The starting design is a nanobody of 124 residues, modelled against a GyrI-like domain-containing protein from Bacteroidota.

Target sequence: MFSRIETLPEKKLLGKSKRMSFLNNTTRELWQWFQPRRPEIKNVVGTDLYSLEVYDDASFFKTFNPANEFNKWAAVEVSNFDHIPAELEKLIIPTGLYAVFIHKGPASEGKKTYEYIFYNWFTSSKYELDHRPHFAIMGPKYKAESPDSEEEIWIPVKKKA

Starting nanobody: QVQLQESGGGLVQAGGSLRLSCAASGRTVSELNVGWFRQAPGKEREFVAAVNAKDGSTYYADSVKGRFTISRDNAKNTVFLQMNSLKPEDTAVYYCAGVLATVLAAAAYGLFYWGKGTQVTVSS

The predicted pose of the binder on its target:
């Protein structure tokens, strides 16, 4: 469900990236690797978990090829990059405008929220995609497969010309 | 709301040809970006070919270029994959998949309409 339009200030993230495609999605393997490494990160801001997609360029969405690769990230927000544990990587979310959506329900039902975003919300909106990271925030209301679970989906946008 | 039905698979000798059909219902095929994908036993599903709804442009995996041709027949509401010069490494279950042309970003989030697949077996 659509929540709001929001300008997000720059965020510093520390995590792990993995090259994948939506056809050959290995997000589970990425999180299985990252979860036990989280205690190594000493300067974490808050408790939110970030699941991100970083695309090489804006042309990613110009053609129908679900084998096109992108960088998937599992990450947390940090206050600085003074200490980067081995094999962890830094990512900066730049300042920008987002359409924010709430996925309410089990995490496995996330497909219906993305269907709403892309088949419904964007088709009637005055916004289009902007070339910046896409992400979900698993915050305090995130409860995995609980019907009461909530998570935020942040889609980078700009006003249509 | 969109259903895709594959047909035309079977057993064929190396060097032979097959034509796969992907019949759409619930939407006209001209509204869809449609692609063919395949999965061999123990391997990940891989892209084969696609046709874009708006301009009819086509894309092919390098492994099939020059041998396979994707085409669209709006009157039959069907996308075809003509497979020529078949090799044993083309053996796989072939899947048809589609996404609405107006929502191309949906493909990036795995919002495809998938068919059930059709087996292609190429013997040497």
């Amino acid at each position: 469900m659509f929540s709001r339009i929001e300008t997000l200030p720059e965020k510093k993230l520390l995590g792990k990236s993995k090259r994948m495609s939506f056809l050959n999605n290995t997000t589970r393997e990425l999180w299985q690797w990252f979860q036990p490494r989280r205690p190594e990160i000493k300067n974490v801001v808050g408790t939110d978990l970030y699941s991100l997609e970083v695309y090489d360029d804006a042309s990613f969405f110009k053609t129908f090829n679900p084998a096109n690769e992108f960088n998937k990230w599992a990450a947390v927000e940090v206050s600085n990059f003074d200490h980067i544990p081995a094999e962890l990587e830094k990512l900066i979310i730049p300042t920008g405008l987002y359409a924010v959506f709430i996925h309410k329900g089990p995490a496995s039902e996330g497909k219906k929220t993305y269907e709403y975003i892309f088949y419904n919300w964007f088709t009637s909106s005055k916004y289009e995609l902007d070339h910046r990271p896409h992400f979900a925030i698993m915050g305090p209301k995130y409860k995995a497969e609980s019907p009461d679970s909530e998570e935020e989906i942040w889609i980078p946008v700009k006003k249509k010309a | 709301q969109v259903q895709l039905q594959e047909s035309g698979g079977g057993l064929v000798q190396a060097g032979g040809s097959l034509r796969l059909s992907c019949a759409a219902s619930g939407r006209t095929v001209s509204e869809l970006n449609v692609g063919w994908f395949r999965q061999a036993p123990g391997k990940e599903r891989e892209f084969v070919a696609a046709v874009n709804a708006k301009d009819g442009s086509t894309y092919y995996a390098d492994s099939v270029k020059g041998r396979f041709t994707i085409s669209r027949d709006n009157a039959k509401n069907t996308v075809f994959l003509q497979m020529n010069s078949l090799k044993p490494e083309d053996t796989a279950v072939y899947y048809c998949a589609g996404v609405l042309a107006t929502v191309l970003a949906a493909a990036a989030y795995g919002l495809f309409y998938w068919g059930k697949g059709t087996q292609v077996t190429v013997s040497s």

Residues are numbered sequentially along each chain, not by an antibody scheme. The nanobody lays its CDR3 loop between a target helix bearing Tyr114, Phe118 and Tyr119 and a target loop running from Phe60 to Pro66. Residues from all three CDRs gather around the target's Phe64, while the framework leans on the target's Leu23 and Asn24. All the structures and effects described here are predicted by models, and none has been tested experimentally.

Each step makes substitutions in the parent sequence, the best design up to that point, and is compared with it.

## Step 1: Position 35

Does Gly35Thr compromise predicted binding relative to the parent sequence? Yes, it does. The binder's Gly35, in CDR1, just grazes the target's Phe64, and with threonine the model finds no reliable placement for the nanobody. A branched side chain may crowd the space that the ring occupies. Glycine stays.

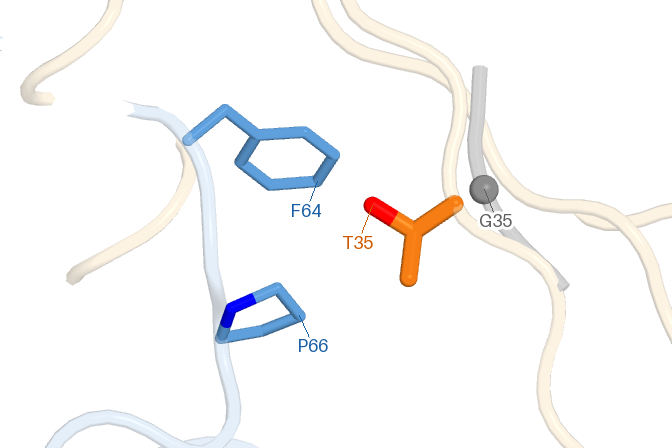
Gly35Thr near the target's Phe64 and Pro66, with the old side chain in gray, the new one in orange and target residues in blue. In every panel, a dashed line is a polar contact in that particular model; the discussion ignores those that don't recur across predictions.

## Step 2: CDR1 and CDR3 together

Is predicted binding increased, decreased or unchanged by Gly35Arg + Val103His + Leu104Tyr + Phe112Ser? Decreased. In the parent, Val103 rests on the target's Phe118 and Tyr119, Leu104 on its Phe61 to Thr63, and Phe112 on its Phe64 and Pro66. The variant has no trustworthy pose. Arginine beside the target's Phe64 and the loss of a ring at binder position 112 are both plausible causes, but neither is isolated. The set is dropped.

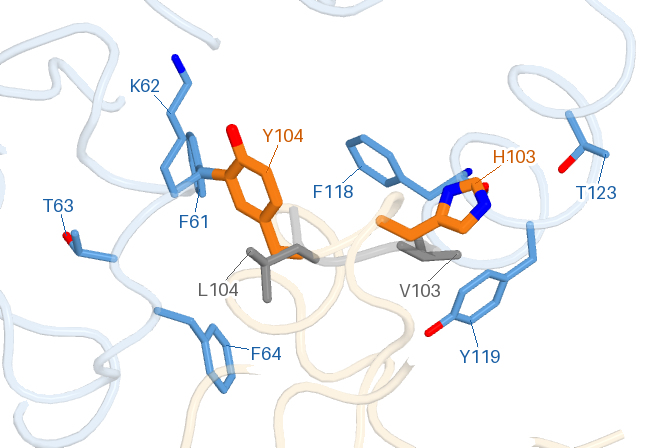
Val103His and Leu104Tyr among the target's Phe61, Thr63, Phe118 and Tyr119.

## Step 3: Position 110

Does Gly110Gln enhance predicted binding? No, it reduces it. The binder's Gly110 lightly brushes the target's Phe22 and Lys111, and the glutamine variant cannot be placed with confidence. Such faint contacts explain little, though CDR3 may need glycine's flexibility here. We keep the parent.

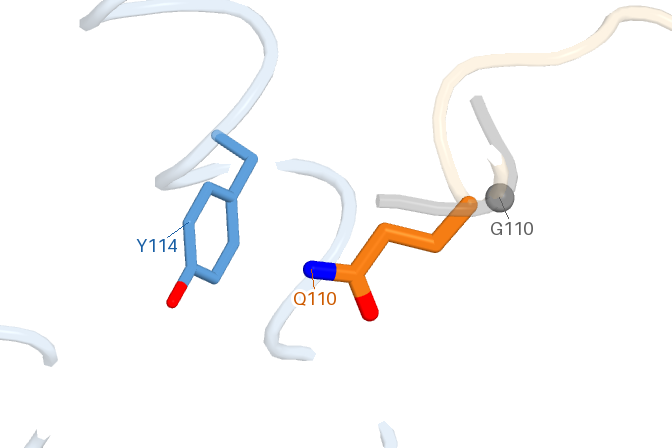
Gly110Gln beside the target's Tyr114.

## Step 4: Position 109

Is Tyr109Val expected to compromise binding? Yes, it is. The binder's Tyr109 lies against the target's Tyr114 and Phe118 and hydrogen-bonds to its His134. Valine has neither the reach nor the hydroxyl, and no dependable pose emerges. In this arrangement of the loop, it probably offers nothing to replace those contacts, and it is rejected.

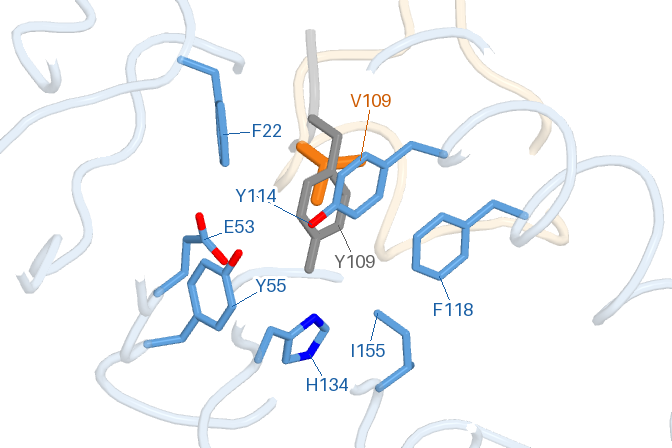
Tyr109Val near the target's Tyr114, Phe118 and His134.

## Step 5: Position 109 again

With Tyr109Pro, does computed binding rise, fall or hold? It falls. Proline gives up the same aromatic packing and the bond to the target's His134, and it also restricts the backbone. The pose is again uncertain, so we cannot separate lost contacts from a distorted loop. The starting design remains the parent.

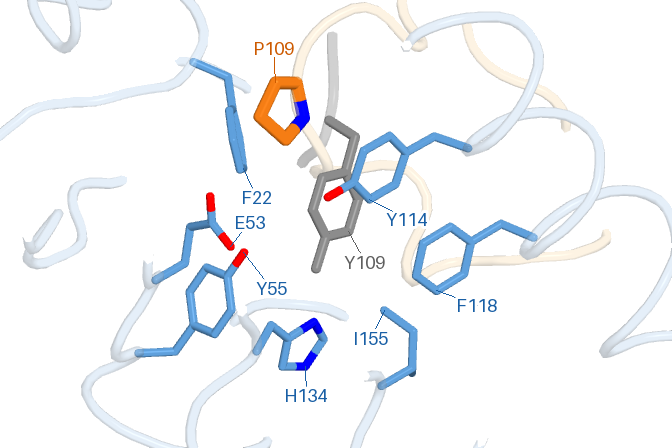
Tyr109Pro with the target's Tyr114, Phe118 and His134.

## Step 6: Along CDR3

Does Leu104Tyr + Ala106Phe + Tyr109Gly + Phe112Tyr enhance predicted binding? Yes, and it becomes the parent sequence. Where Leu104 lay along the target's Phe61 to Thr63, Tyr104 reaches its Phe61, Phe118, Phe122 and Leu129, hydrogen-bonding to the Leu129 backbone. Where Ala106 touched the target's Tyr119, Phe106 sits among its Phe22, Phe60, Phe61 and Phe64. Tyr112 keeps the old contacts with the target's Phe64 and Pro66, and Gly109 makes hardly any.

The loop appears to have rearranged: the binder's Val103 leaves the target's Phe118 and Tyr119, Thr102 takes up contact with them, and Ala105 forms a backbone hydrogen bond with the target's Phe61. Burying new rings among the target's own may outweigh the loss of Tyr109, which is evidently dispensable here. No single substitution earns the credit, and Leu104Tyr was also part of the setback in step 2.

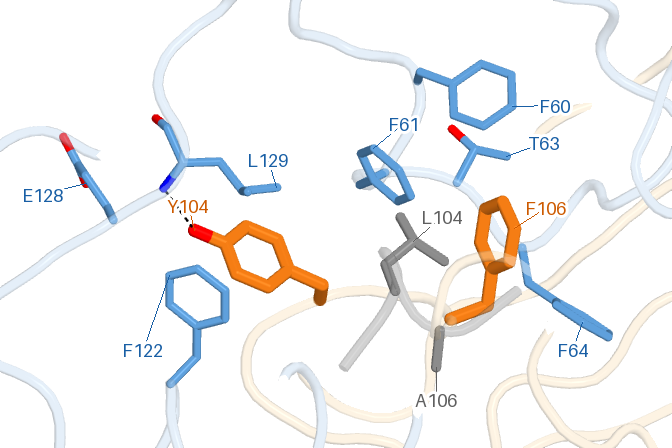
Leu104Tyr and Ala106Phe among the target's Phe60, Phe61, Phe64, Phe122 and Leu129.

## Step 7: Position 106

Does Phe106Val compromise modelled binding? Yes, it does. Valine still touches the target's Phe64 but loses Phe22, Phe60 and Phe61. The binder's Leu111 gains contact with the target's Tyr114 and Tyr119, without making up the difference. A short hydrophobic side chain seems unable to fill this aromatic pocket, so Phe106 stays.

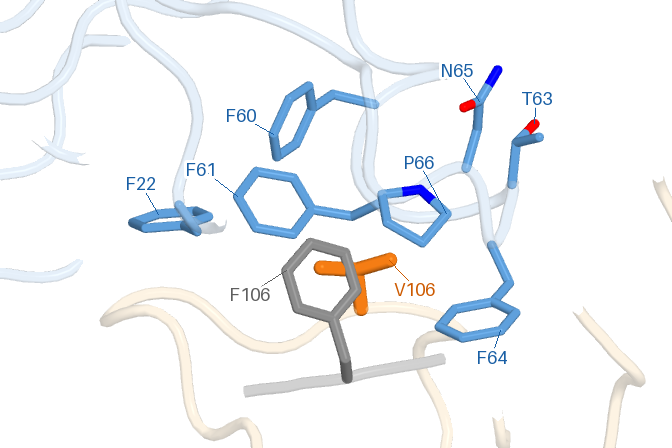
Phe106Val facing the target's Phe22, Phe60, Phe61 and Phe64.

## Step 8: Position 52

Does Asn52Gln increase predicted binding, decrease it or leave it unchanged? It leaves it about the same. In CDR2, Asn52 hydrogen-bonds to the backbone of the target's Lys62, whereas the longer glutamine bonds to the backbone of Phe64 and touches Thr63. Elsewhere, the binder's Tyr113 gains a hydrogen bond to the target's Glu115, and its Phe37 loses the target's Phe64. These look like even trades, and the parent is retained.

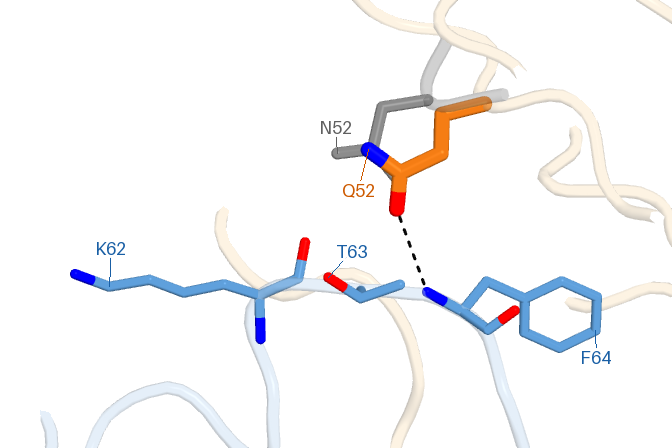
Asn52Gln alongside the target's Lys62, Thr63 and Phe64.

## Step 9: Position 50

Is Ala50Asp predicted to enhance binding? No, it reduces it sharply. The binder's Ala50, in CDR2, sits at the edge of the target's Phe64, and aspartate leaves the model without a credible complex. Burying a carboxylate beside a nonpolar ring would strip away its water with nothing in return, so even a light contact can be a sensitive one. Alanine stays.

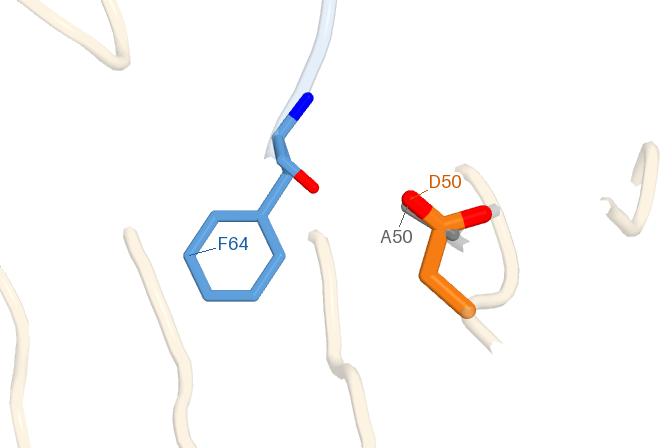
Ala50Asp next to the target's Phe64.

## Step 10: Position 108

Does Ala108Pro compromise predicted binding? No, it is an improvement. The binder's Ala108 lies against the target's Phe61, Tyr114 and Phe118, and proline keeps these contacts while adding Phe22. Its compact ring suits aromatic faces and may also steady the loop in its bound shape. Pro108 joins the parent sequence.

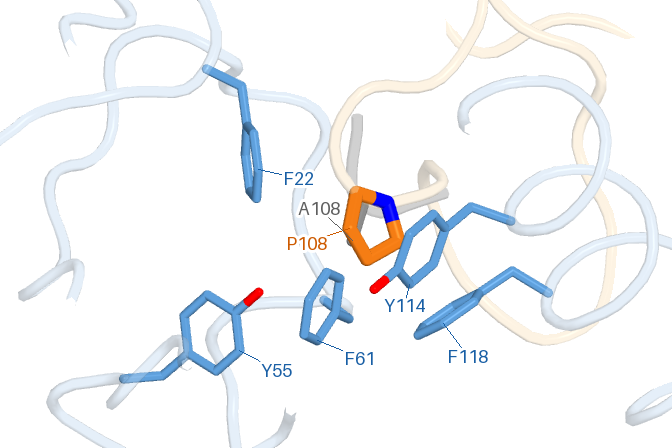
Ala108Pro surrounded by the target's Phe22, Phe61, Tyr114 and Phe118.

## Step 11: Position 111

Which way, if any, does Leu111Asp move predicted binding? Up, by a large margin. The binder's Leu111 offers only a backbone hydrogen bond to the target's Glu115. Aspartate keeps that bond and forms a salt bridge with the target's Lys111, while the binder's Phe106 extends its contacts to the target's Asn65 and Pro66. The new charge pair probably outweighs repulsion from the nearby Glu115. Unlike the aspartate in step 9, this one has a partner, and it is carried forward.

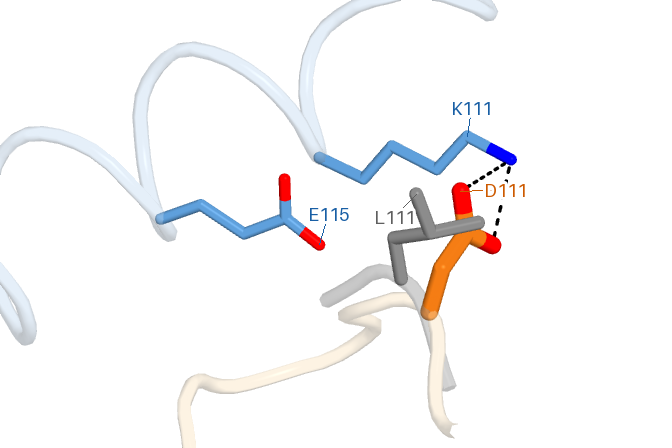
Leu111Asp with the target's Lys111 and Glu115.

## Step 12: Positions 35, 106, 107 and 111

Does Gly35Trp + Phe106Trp + Ala107Leu + Asp111Trp enhance computed binding? No, it greatly reduces it, and no convincing pose remains. Every side chain grows, including Ala107, which nestles against the target's Glu115, Phe118 and Tyr119. The salt bridge to the target's Lys111 also becomes impossible. Crowding and lost charge may both contribute, and the set is discarded.

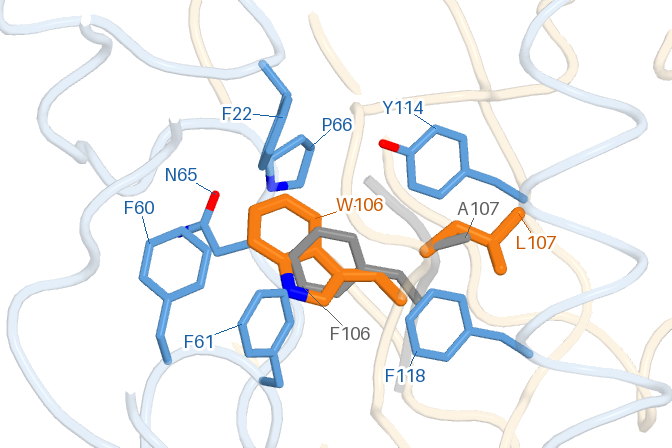
Phe106Trp and Ala107Leu near the target's Phe22, Phe60, Phe61, Tyr114 and Phe118.

## Step 13: Positions 98, 105, 106 and 109

Is binding expected to suffer with Gly98Ala + Ala105Val + Phe106Trp + Gly109Ala? Yes, severely. Ala98, like glycine, only skims the target's Phe64. Val105 stays against the target loop but lacks alanine's backbone bond to Phe61. Trp106 bonds to the backbones of the target's Phe60 and Thr63 yet loses Phe61, and Ala109 gains packing on the target's Phe22 and Tyr114.

The binder's Asn33, Val99 and Tyr104 also lose contacts, suggesting that the added bulk shifts the fit. This step cannot single out a cause, and the parent stands.

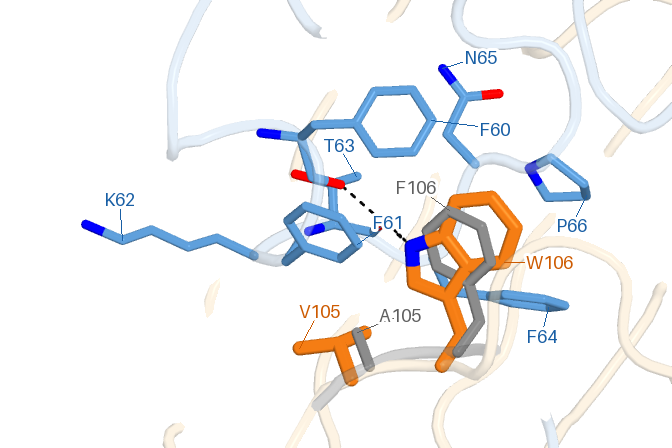
Phe106Trp and Ala105Val along the target loop from Phe60 to Pro66.

## Step 14: Positions 35 and 107 to 109

Is modelled binding increased, decreased or unchanged by Gly35Trp + Ala107Val + Pro108Tyr + Gly109Ile? Greatly decreased, with no reliable pose. Ala107 and Pro108 fit closely against the target helix, so larger replacements may not be accommodated. Tryptophan at position 35, beside the target's Phe64, is equally suspect, since every variant that alters this glycine has fared worse. None of these substitutions is kept.

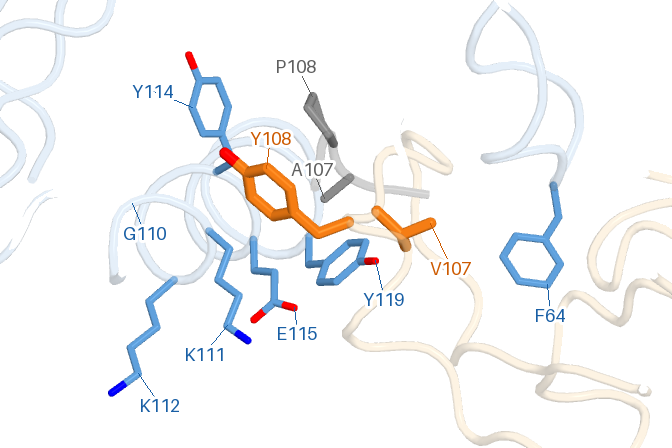
Pro108Tyr and Ala107Val, laid onto the parent's pose, near the target's Lys111, Tyr114, Glu115 and Tyr119.

## Step 15: Position 34

Does Val34Tyr enhance predicted binding? No, it is essentially unaltered. Both valine and tyrosine at this CDR1 position make only glancing contact with the target's Phe64. The side chain probably points away from the interface, where extra size gains nothing. The parent keeps Val34.

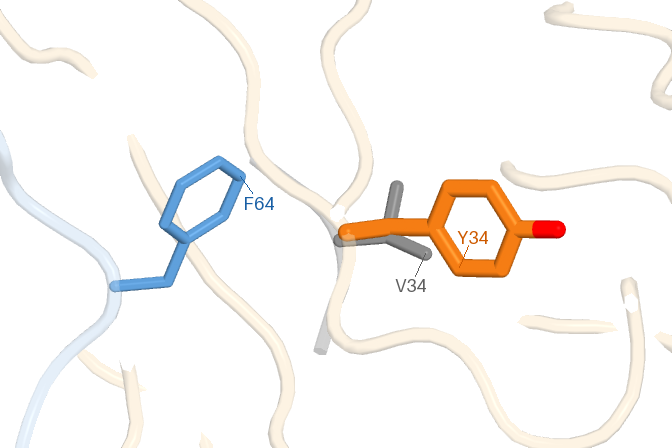
Val34Tyr near the target's Phe64.

## Step 16: Position 105

Does Ala105Val on its own compromise predicted binding? Yes, markedly. Valine retains both the backbone bond to the target's Phe61 and the packing on its Lys62, Thr63 and Phe64. The binder's Phe106 loses the target's Thr63, and Arg45 replaces Phe37 against the target's Leu23. These small shifts do not explain so large a drop, though a branched side chain may strain a snug fit. This substitution could account for much of step 13, and Ala105 stays.

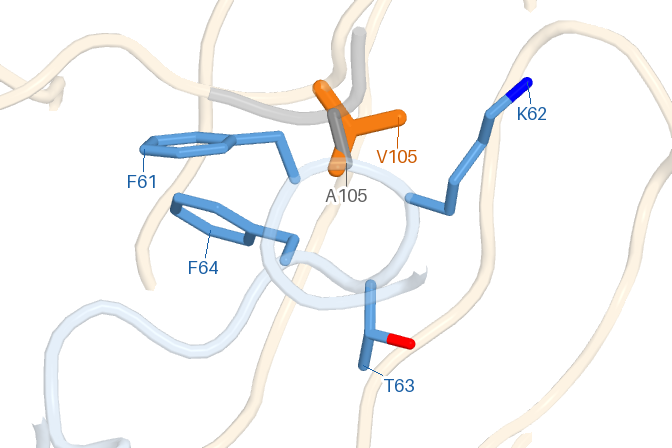
Ala105Val against the target's Phe61, Lys62, Thr63 and Phe64.

## Step 17: Positions 102, 104, 106 and 108

Does computed binding rise, fall or hold with Thr102Lys + Tyr104His + Phe106Ala + Pro108Leu? It falls steeply, and the pose becomes uncertain. Lysine brings a charge where Thr102 meets the target's Tyr119, histidine shortens the reach toward the target's Leu129, alanine empties the pocket that Phe106 fills, and leucine gives up proline's rigidity. Step 7 makes the loss of Phe106 a likely contributor, but the shares are unknown. The parent is unchanged.

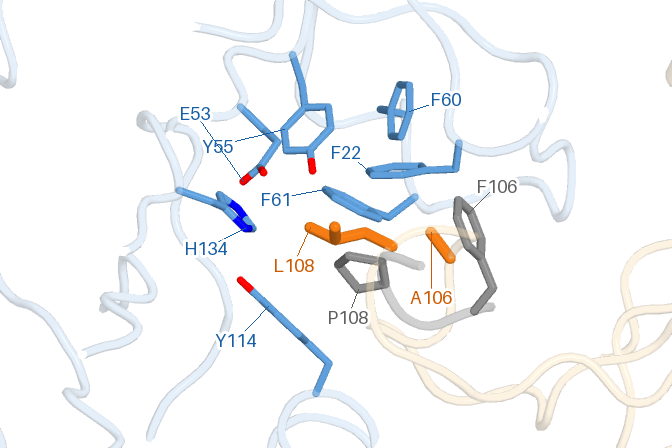
Phe106Ala and Pro108Leu among the target's Phe22, Phe60, Phe61 and Tyr114.

## Step 18: Position 106 again

Is Phe106Met expected to enhance binding? No, it reduces it. Methionine still reaches the target's Phe22, Phe60, Phe61, Asn65 and Pro66, but loses Thr63 and Phe64. Together with valine's result, this suggests that the pocket rewards a broad, flat ring as well as hydrophobicity. Phe106 is kept.

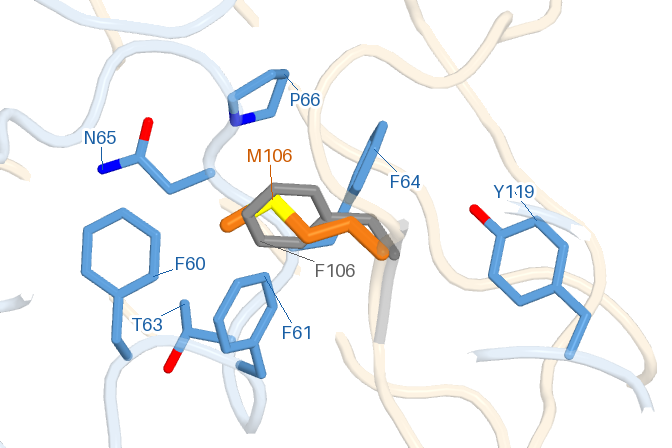
Phe106Met beside the target's Phe60, Phe61, Thr63, Phe64 and Pro66.

## What this target wants

The best design carries Leu104Tyr + Ala106Phe + Ala108Pro + Tyr109Gly + Leu111Asp + Phe112Tyr, from steps 6, 10 and 11. It is predicted to bind far better than the start, and its interface is modelled with confidence.

Final nanobody: QVQLQESGGGLVQAGGSLRLSCAASGRTVSELNVGWFRQAPGKEREFVAAVNAKDGSTYYADSVKGRFTISRDNAKNTVFLQMNSLKPEDTAVYYCAGVLATVYAFAPGGDYYWGKGTQVTVSS

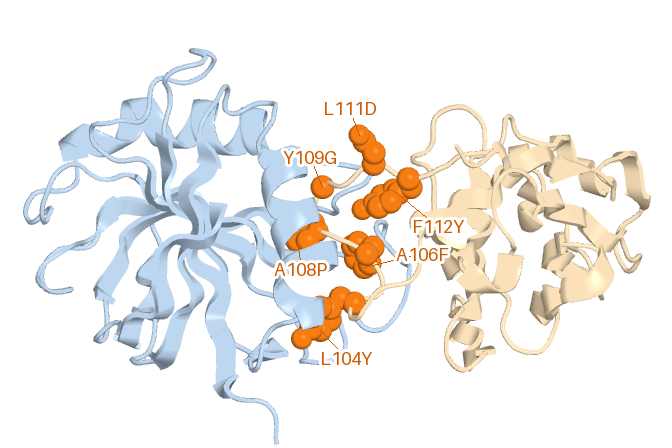
The whole final complex, with the target in pale blue, the binder in pale orange and the side chains that differ from the start as orange spheres.

The predictions favor a CDR3 that fits rings into the target's aromatic surface. Single substitutions support phenylalanine at binder position 106, among the target's Phe22, Phe60, Phe61 and Phe64; proline at 108, against its Tyr114 and Phe118; and aspartate at 111, paired with its Lys111. The binder's Tyr104, reaching the target's Phe122 and Leu129, and Tyr112, covering its Phe64 and Pro66, also carry the interface, though their benefit and that of Gly109 is seen only as a group.

Around these anchors, the predictions favor small residues in the binder: alanine at 50 and 105, glycine at 35 and 110 and, on weaker evidence, alanine at 107. Positions 34 and 52 tolerate the replacements tried but gain nothing. The models argue against bulk at the snug positions, a smaller or more flexible side chain at 106, and an unpaired charge beside the target's Phe64.